# Antibody contacts on a DUF4283 domain

How does an antibody hold a surface where oily side chains lie among polar and charged ones? This site on the DUF4283 domain-containing protein of Buddleja alternifolia combines a helical face bearing histidine, phenylalanine and leucine with largely nonpolar strands and an acidic loop. A binder must cover the nonpolar parts without stranding polar groups away from water.

All structures and binding outcomes here are computed predictions, not measurements.

Target sequence: MRVLKSNPDFDPKDESPILPIWIKVLGLKPYWFHRQFLFHVASLIGKPLKLDEATTEIANPVMARICVEINILERLQQEIPVQVGDKICTLKIQYEGIS

Starting antibody Fv: VH: QVQLVQSGAEVKKPGASVKVSCKASGYTFTDSGISWVRQAPGQGLEWMGVIYDEDDTSYAQKLQGRVTMTTDTSTSTAYMELRSLRSDDTAVYYCARALPVLFDVWGQGTTVTVSS VL: DIQMTQSPSSLSASVGDRVTITCRASEDIIKYLSWYQQKPGKAPKLLIYAASKLQTGVPSRFSGSGSGTDFTLTISSLQPEDFATYYCQQLYRKSTFGQGTKLEIK

Co-folded model of the target and the binder:
Amino acid sequence: MRVLKSNPDFDPKDESPILPIWIKVLGLKPYWFHRQFLFHVASLIGKPLKLDEATTEIANPVMARICVEINILERLQQEIPVQVGDKICTLKIQYEGIS
Amino acid sequence: QVQLVQSGAEVKKPGASVKVSCKASGYTFTDSGISWVRQAPGQGLEWMGVIYDEDDTSYAQKLQGRVTMTTDTSTSTAYMELRSLRSDDTAVYYCARALPVLFDVWGQGTTVTVSS
Amino acid sequence: DIQMTQSPSSLSASVGDRVTITCRASEDIIKYLSWYQQKPGKAPKLLIYAASKLQTGVPSRFSGSGSGTDFTLTISSLQPEDFATYYCQQLYRKSTFGQGTKLEIK
Repeated sequence: MRVLKSNPDFDPKDESPILPIWIKVLGLKPYWFHRQFLFHVASLIGKPLKLDEATTEIANPVMARICVEINILERLQQEIPVQVGDKICTLKIQYEGIS
Repeated sequence: QVQLVQSGAEVKKPGASVKVSCKASGYTFTDSGISWVRQAPGQGLEWMGVIYDEDDTSYAQKLQGRVTMTTDTSTSTAYMELRSLRSDDTAVYYCARALPVLFDVWGQGTTVTVSS
Repeated sequence: DIQMTQSPSSLSASVGDRVTITCRASEDIIKYLSWYQQKPGKAPKLLIYAASKLQTGVPSRFSGSGSGTDFTLTISSLQPEDFATYYCQQLYRKSTFGQGTKLEIK
């Protein structure tokens, strides 16, 4: 995984701004804790690539870690509201290696 | 390989009820919802509701009180029941696999005709 | 309920034309917008989801853009098999569809 920090030499013409970034998705319901649901939710952020092995652990069913291909020059979403039946569940998104 | 197969065409009289089935195969049934969408002759698509499970079901406001959606996980089958039928309920009724951002697999449709 | 308004309601175009269909939501739906193609007597087929993501198996001449309230489906070079009716759908709240755009080939 490539982590971008503040870099005065960064030039979009020399490097693609589209990078694989690990994200943490918090606030999941238990039945959402599977690859298909997680990947389609992550598609609101970028192109999902893979799940972290720890995401399959039952001990943390409210958090998933997903590698997503993201354009880092675009505004990064911090929350994703999901309509579930008549309720709205707001998922929190944390981007690893980006402040 | 992911497939939704619906029950056959129905002819009903006004005031009756209809229950359409939608049998899923090729995926883990409980991993997604089933949404129901209808289309009257010559008209557009009308969302009727979605069921993820017993506790996470939502219906279109205009159908609230007349529609019930259920699932049977042991048979991977979803059901949509529409009560107190009127002639303007004549439509093709579709089921679709539902996720938060898409309906990716659709059943073949079930024609329901309501006539006196 | 969130109303989805498509423009135009119908459209005639020639093979090779660039076709643009728009969809406007009555309130901010972020990127919870999908596009479907429907041919007569068939179920709808998913083209675009999350405003801009191309569904597997859909030709790259189809593209989607927009966020918030204004969304666009574009066919960059119209083909004879693209004769169909196109629907947008919001999935932000209780779902609703646009009224449809009938695309006819000249």

Binder residues are marked HC (heavy chain) or LC (light chain), and unmarked residues belong to the target. Numbering is sequential along each chain. Each design is built from and compared with the reference, the best design so far, which is initially the starting antibody.

## The helical face and its neighbours

Design 1 is HC Thr57His + HC Leu102Tyr + LC Tyr32Val. The threonine grazes Gly85 and Asp86, the leucine rests against His40, and the tyrosine covers Leu44 while hydrogen bonding to the Pro81 backbone. The combination is predicted to weaken binding greatly and is dropped. No reliable pose emerges. Valine cannot supply the tyrosine's hydrogen bond, but any of the three mutations could contribute.

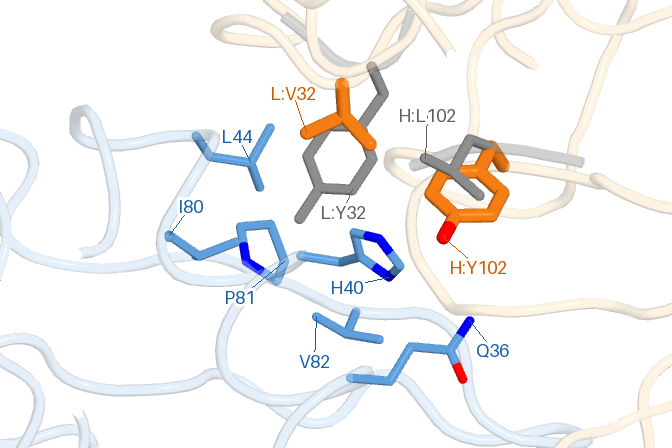
LC Tyr32Val and HC Leu102Tyr near His40, Leu44 and Pro81, with old side chains gray, new ones orange and target residues blue. The close-ups each come from a single predicted structure, whose polar contacts are dashed; a bond that most other predictions lack is treated as absent in the text.

Design 2, LC Lys53Ser, shortens a CDR-L2 residue lying against Ser43. It is predicted to improve binding and becomes the reference. The serine only brushes Ser43, so added contact is not the explanation. Perhaps confining a flexible, charged lysine here costs more than it returns.

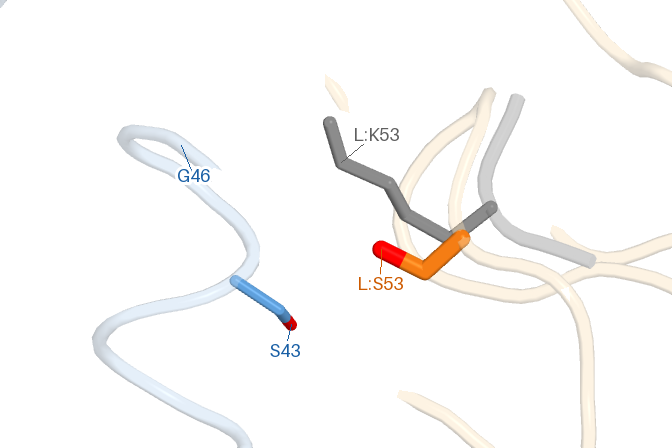
LC Lys53Ser beside Ser43 and Gly46.

Design 3, HC Val101Ile, enlarges a CDR-H3 residue touching His40 and Leu44. Predicted binding is essentially unchanged, and the reference stays. Isoleucine meets the same partners, while LC Tyr32 takes over nonpolar contact with Pro81 from LC Ile30. Either branched side chain seems to fit.

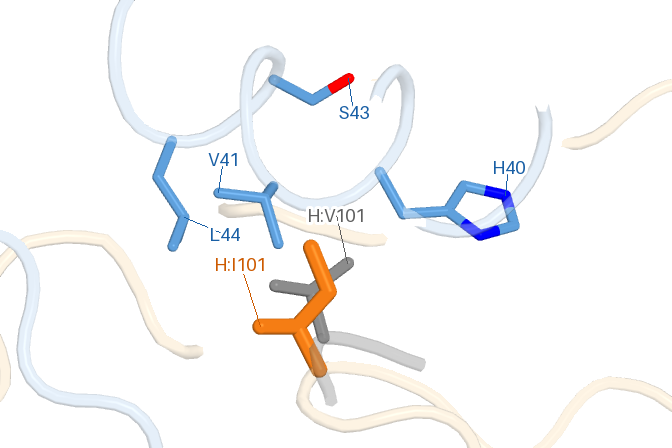
HC Val101Ile with His40, Val41, Ser43 and Leu44.

Design 4 is HC Asp31Ser + HC Ser58Ile. The aspartate contacts His34 and shares a backbone hydrogen bond with it, while the serine lies against Gly85 and Asp86, hydrogen bonding to the latter. The pair is predicted to impair binding severely and is discarded. HC Ser31 still touches His34 and HC Ile58 meets Gln83 and Gly85, but both hydrogen bonds vanish. Their loss, or isoleucine's bulk beside the loop, may be responsible.

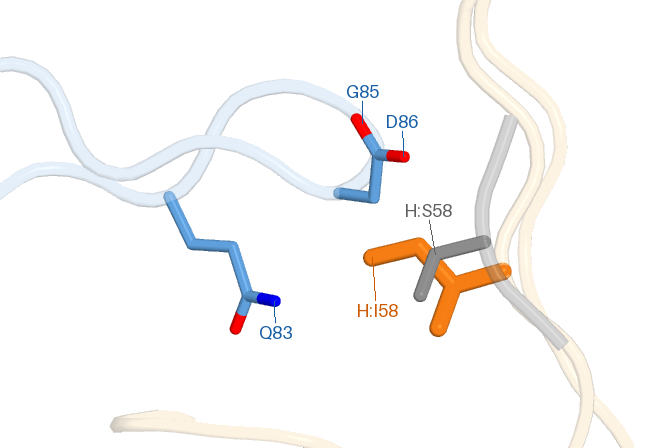
HC Ser58Ile beside Gln83, Gly85 and Asp86.

Design 5, HC Leu102Tyr + LC Ile30Tyr, replaces aliphatic contacts with His40 and Pro81, respectively. Binding is predicted to weaken sharply, so neither is kept. The complex cannot be placed with confidence. HC Leu102Tyr is shared with design 1, raising the suspicion that its ring is too large for the space by His40.

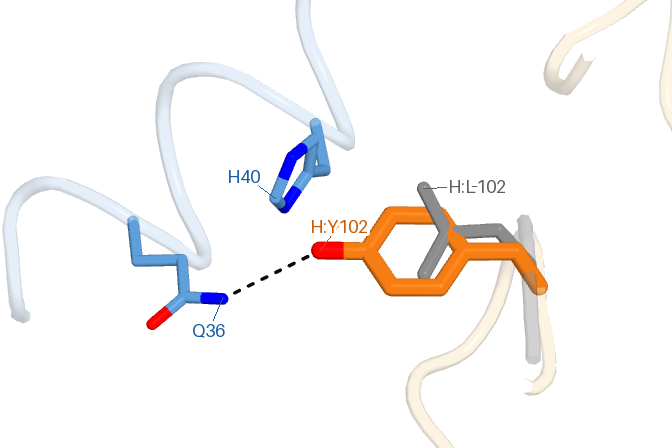
HC Leu102Tyr with Gln36 and His40.

Design 6 is LC Lys31Ser + LC Ala50Ile + LC Ser53Pro. The lysine touches Leu44, the alanine sits against Ser43 and Leu44, and the serine skims Ser43. Together they are predicted to impair binding greatly, and the reference stands. Without a dependable pose the cause is uncertain: isoleucine may crowd the helix, serine may give up contact, or proline may distort CDR-L2.

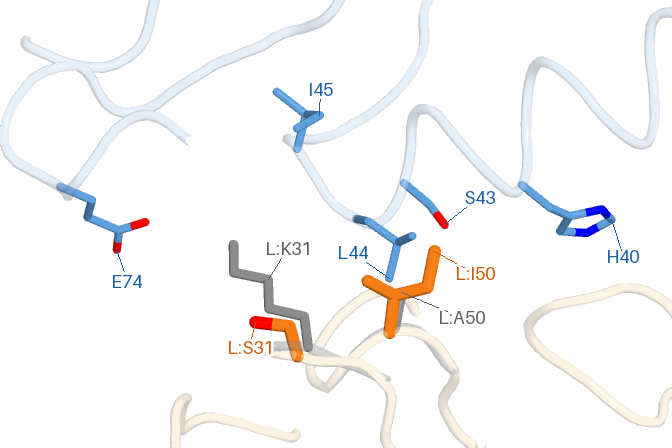
LC Ala50Ile and LC Lys31Ser laid onto the reference pose, near His40, Ser43 and Leu44.

## The strands, the acidic loop and the adjoining helix

Design 7, HC Tyr52Ile + HC Asp104Ser, alters two marginal contacts, the tyrosine's with Gln83 and Gly85 and the aspartate's with Gln36. Predicted binding stays about level, and neither mutation is adopted. HC Ile52 reaches Val84, and HC Ser104 has no lasting partner. Meanwhile HC Asp56 loses its Val84 contact and its hydrogen bond to Tyr31, and HC Asp31 loses its bond to His34. Gains and losses may cancel.

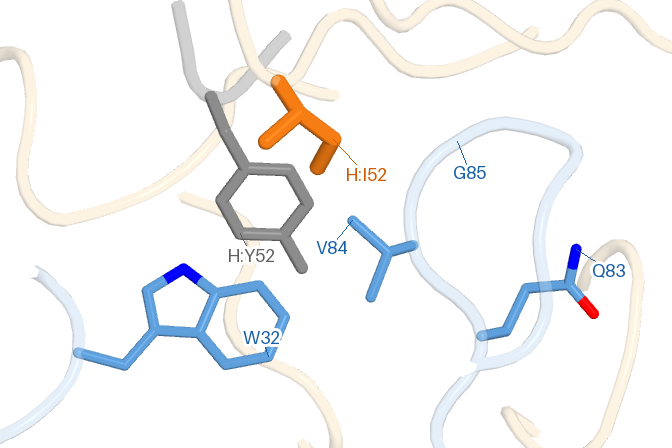
HC Tyr52Ile near Trp32, Gln83, Val84 and Gly85.

Design 8, LC Tyr32Glu, changes the ring that spans Leu44 and the Pro81 backbone. This mutation alone is predicted to weaken binding greatly and is rejected. Glutamate instead touches and hydrogen bonds to His40, and the pose shifts, bringing HC Leu102 and LC Tyr49 against Gln36. Tyrosine probably suits this spot because its ring covers nonpolar surface while its hydroxyl bonds to the strand, linking two parts of the site.

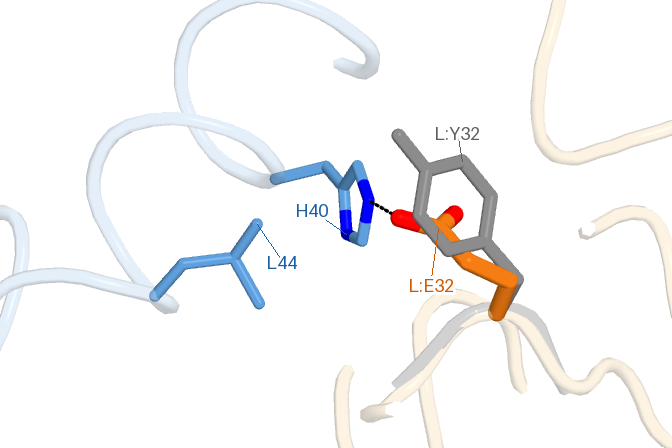
LC Tyr32Glu with His40 and Leu44, the reference binder laid onto this design's pose.

Design 9 is HC Ser58Gly + LC Leu91Phe. The serine touches Gly85 and hydrogen bonds to Asp86, whereas the leucine has no consistent target contact. The pair is predicted to strengthen binding and becomes the reference. HC Gly58 only grazes the loop and LC Phe91 just reaches Gln83, but LC Lys94 settles against Asp86, and LC Tyr32 replaces LC Ile30 against Pro81. The benefit may come from a subtle reseating, and neither mutation can be credited alone. The serine's hydrogen bond appears dispensable, which points to bulk or the HC Asp31 change in design 4.

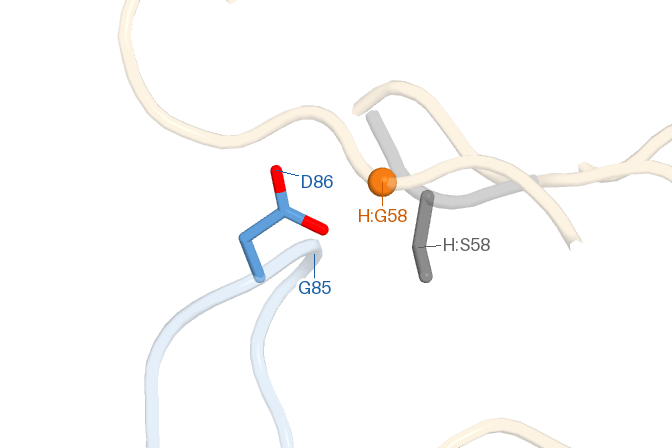
HC Ser58Gly beside Gly85 and Asp86.

Design 10 is HC Asp104Gly + LC Ala50Leu. In the current reference the aspartate hydrogen bonds to Gln36, and the alanine adjoins Ser43 and Leu44. These mutations are predicted to impair binding severely and are set aside. No trustworthy pose results. As in design 6, enlarging LC Ala50 may crowd the helix, though glycine could also loosen CDR-H3.

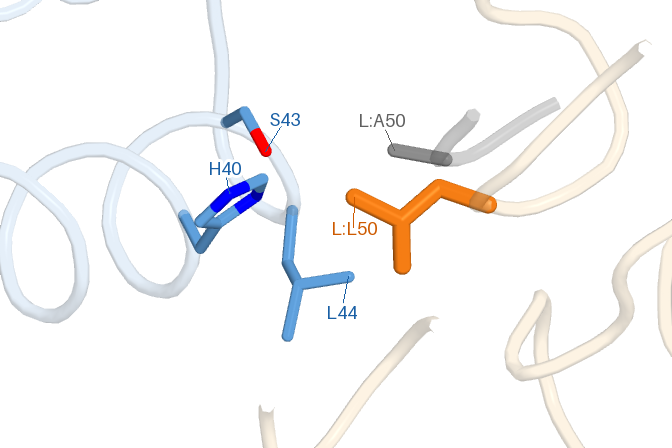
LC Ala50Leu with His40, Ser43 and Leu44.

Design 11, HC Asp104Ser + LC Lys94Arg, changes that same Gln36 partner and the lysine that forms a salt bridge with Asp86. Binding is predicted to weaken, leaving the reference in place. Arginine preserves the salt bridge but fits less closely, and serine makes no stable contact. HC Pro100 gains Trp32, while HC Val101 loses Leu44 and LC Tyr49 loses Ser43. A looser hold on the helix may explain the decline.

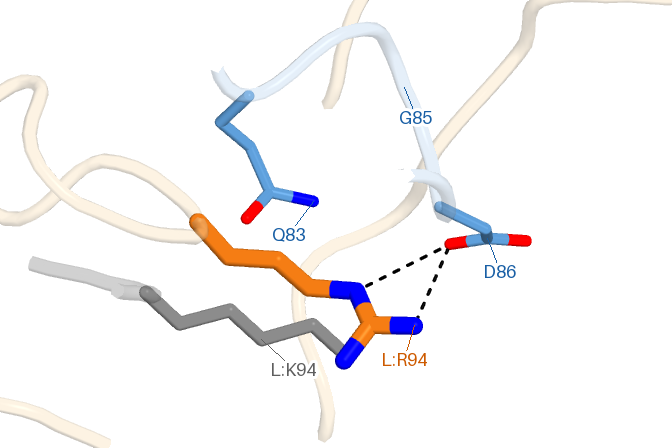
LC Lys94Arg near Gln83, Gly85 and Asp86.

## The light-chain rim and the CDR-H3 core

Design 12, LC Ile30Leu, exchanges isomers at a position that now only skims Gln77. No appreciable change in binding is predicted, so isoleucine stays. Leucine makes the same glancing contact, suggesting that branching matters little at this edge.

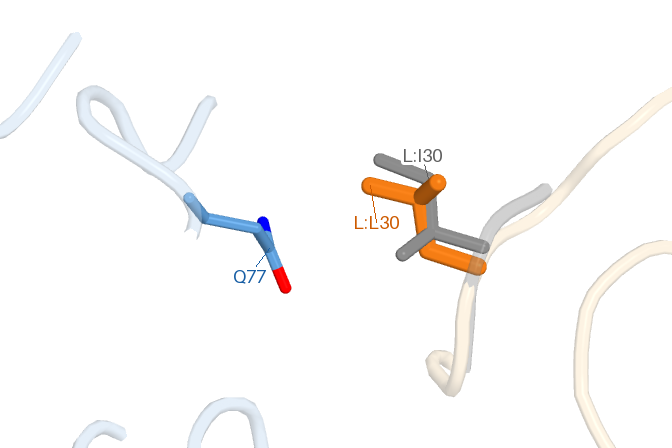
LC Ile30Leu beside Gln77.

Design 13, HC Leu102Tyr + LC Arg93Ser, replaces side chains resting on His40 and Ile88, respectively. It is predicted to weaken binding greatly and is not retained. The new residues merely brush Gln36 and Gln83, and the antibody shifts, gaining contacts with Tyr31 while HC Pro100 leaves Val82 and HC Val101 leaves Leu44. Every design with HC Tyr102 has fared badly, which implicates the ring, although it is never tested alone.

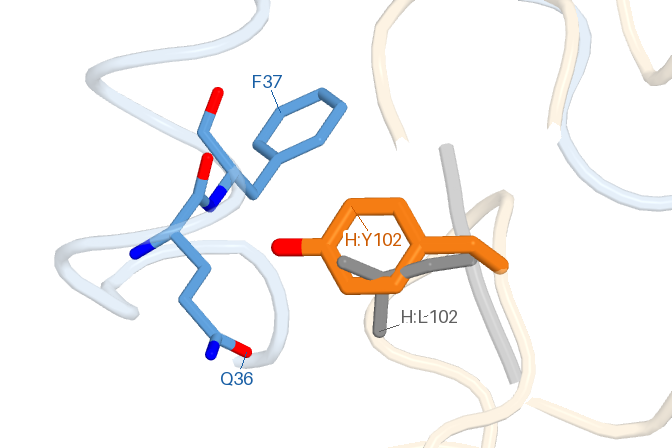
HC Leu102Tyr with Gln36 and Phe37, the reference binder laid onto this design's pose.

Design 14 is HC Leu99Phe + HC Val101Ile + LC Ile30Phe. The leucine contacts Gln36, the valine meets His40 and Leu44, and the isoleucine grazes Gln77. The trio is predicted to improve binding, making it the reference. HC Phe99 spans Gln36 and His40, the other two keep their partners, and HC Asp104 loses its hydrogen bond to Gln36. Since HC Val101Ile alone was neutral earlier, aromatic contact with His40 is a plausible reason, but no design isolates it.

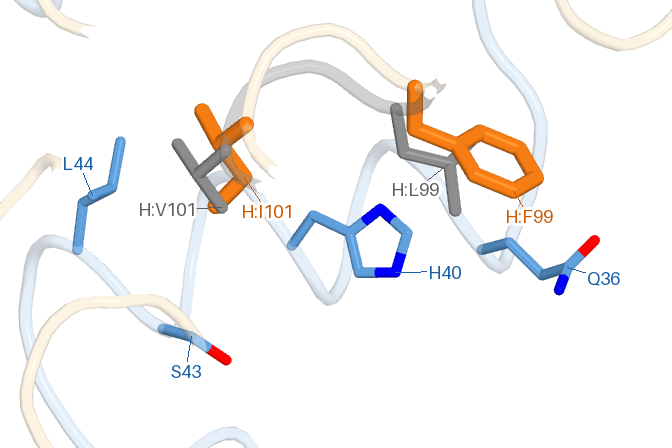
HC Leu99Phe and HC Val101Ile with Gln36, His40 and Leu44.

Design 15, HC Leu102Val + LC Lys31Arg, alters contacts with His40 and Leu44, respectively. Predicted binding holds steady, and the pair is not carried forward. Valine still touches His40, while arginine keeps Leu44 and hydrogen bonds to the backbone of Ser43 and Leu44. Those bonds may only repay the cost of shedding water, or offset the smaller valine.

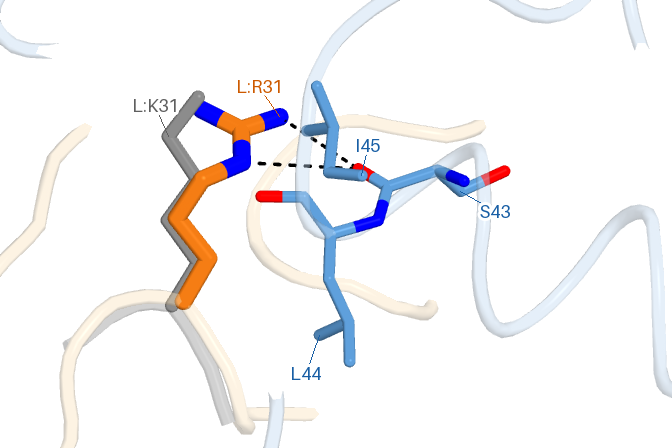
LC Lys31Arg beside Ser43, Leu44 and Ile45.

## The whole interface

Design 14 is the best overall. It carries HC Ser58Gly + HC Leu99Phe + HC Val101Ile + LC Ile30Phe + LC Lys53Ser + LC Leu91Phe, which together are predicted to strengthen binding greatly over the start.

Final sequence: VH: QVQLVQSGAEVKKPGASVKVSCKASGYTFTDSGISWVRQAPGQGLEWMGVIYDEDDTGYAQKLQGRVTMTTDTSTSTAYMELRSLRSDDTAVYYCARAFPILFDVWGQGTTVTVSS VL: DIQMTQSPSSLSASVGDRVTITCRASEDIFKYLSWYQQKPGKAPKLLIYAASSLQTGVPSRFSGSGSGTDFTLTISSLQPEDFATYYCQQFYRKSTFGQGTKLEIK

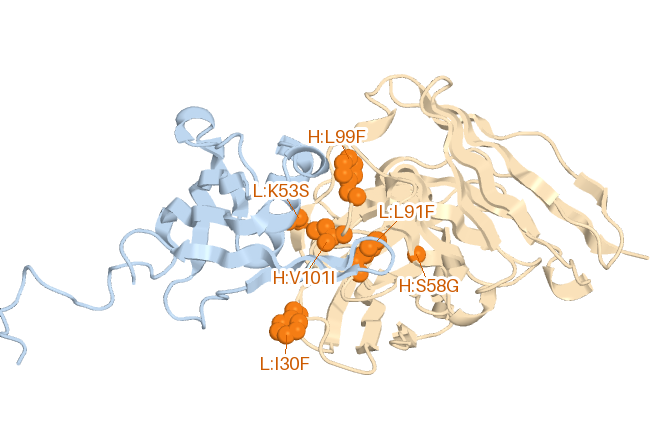
The final complex, with the target pale blue, the binder pale orange and side chains that differ from the start as orange spheres.

The predictions favor a nonpolar CDR-H3 across the helical face: HC Phe99 over Gln36 and His40, HC Pro100 against Phe37 and Val82, valine or isoleucine at HC 101, and leucine or valine at HC 102. They favor LC Tyr32 as the link between Leu44 and Pro81. Around this core, the preferred design pairs HC Asp56 with Lys87 and LC Lys94 with Asp86, and lays LC Arg93 along Ile88.

Small residues are favored at LC 53 and, on evidence from combined mutations, at LC 50 and HC 58. The predictions argue against glutamate at LC 32 and, less directly, against valine there, tyrosine at HC 102, or bulk at LC 50 and HC 58. Overall, they favor a close nonpolar fit around His40 and Leu44 more consistently than additional hydrogen bonds.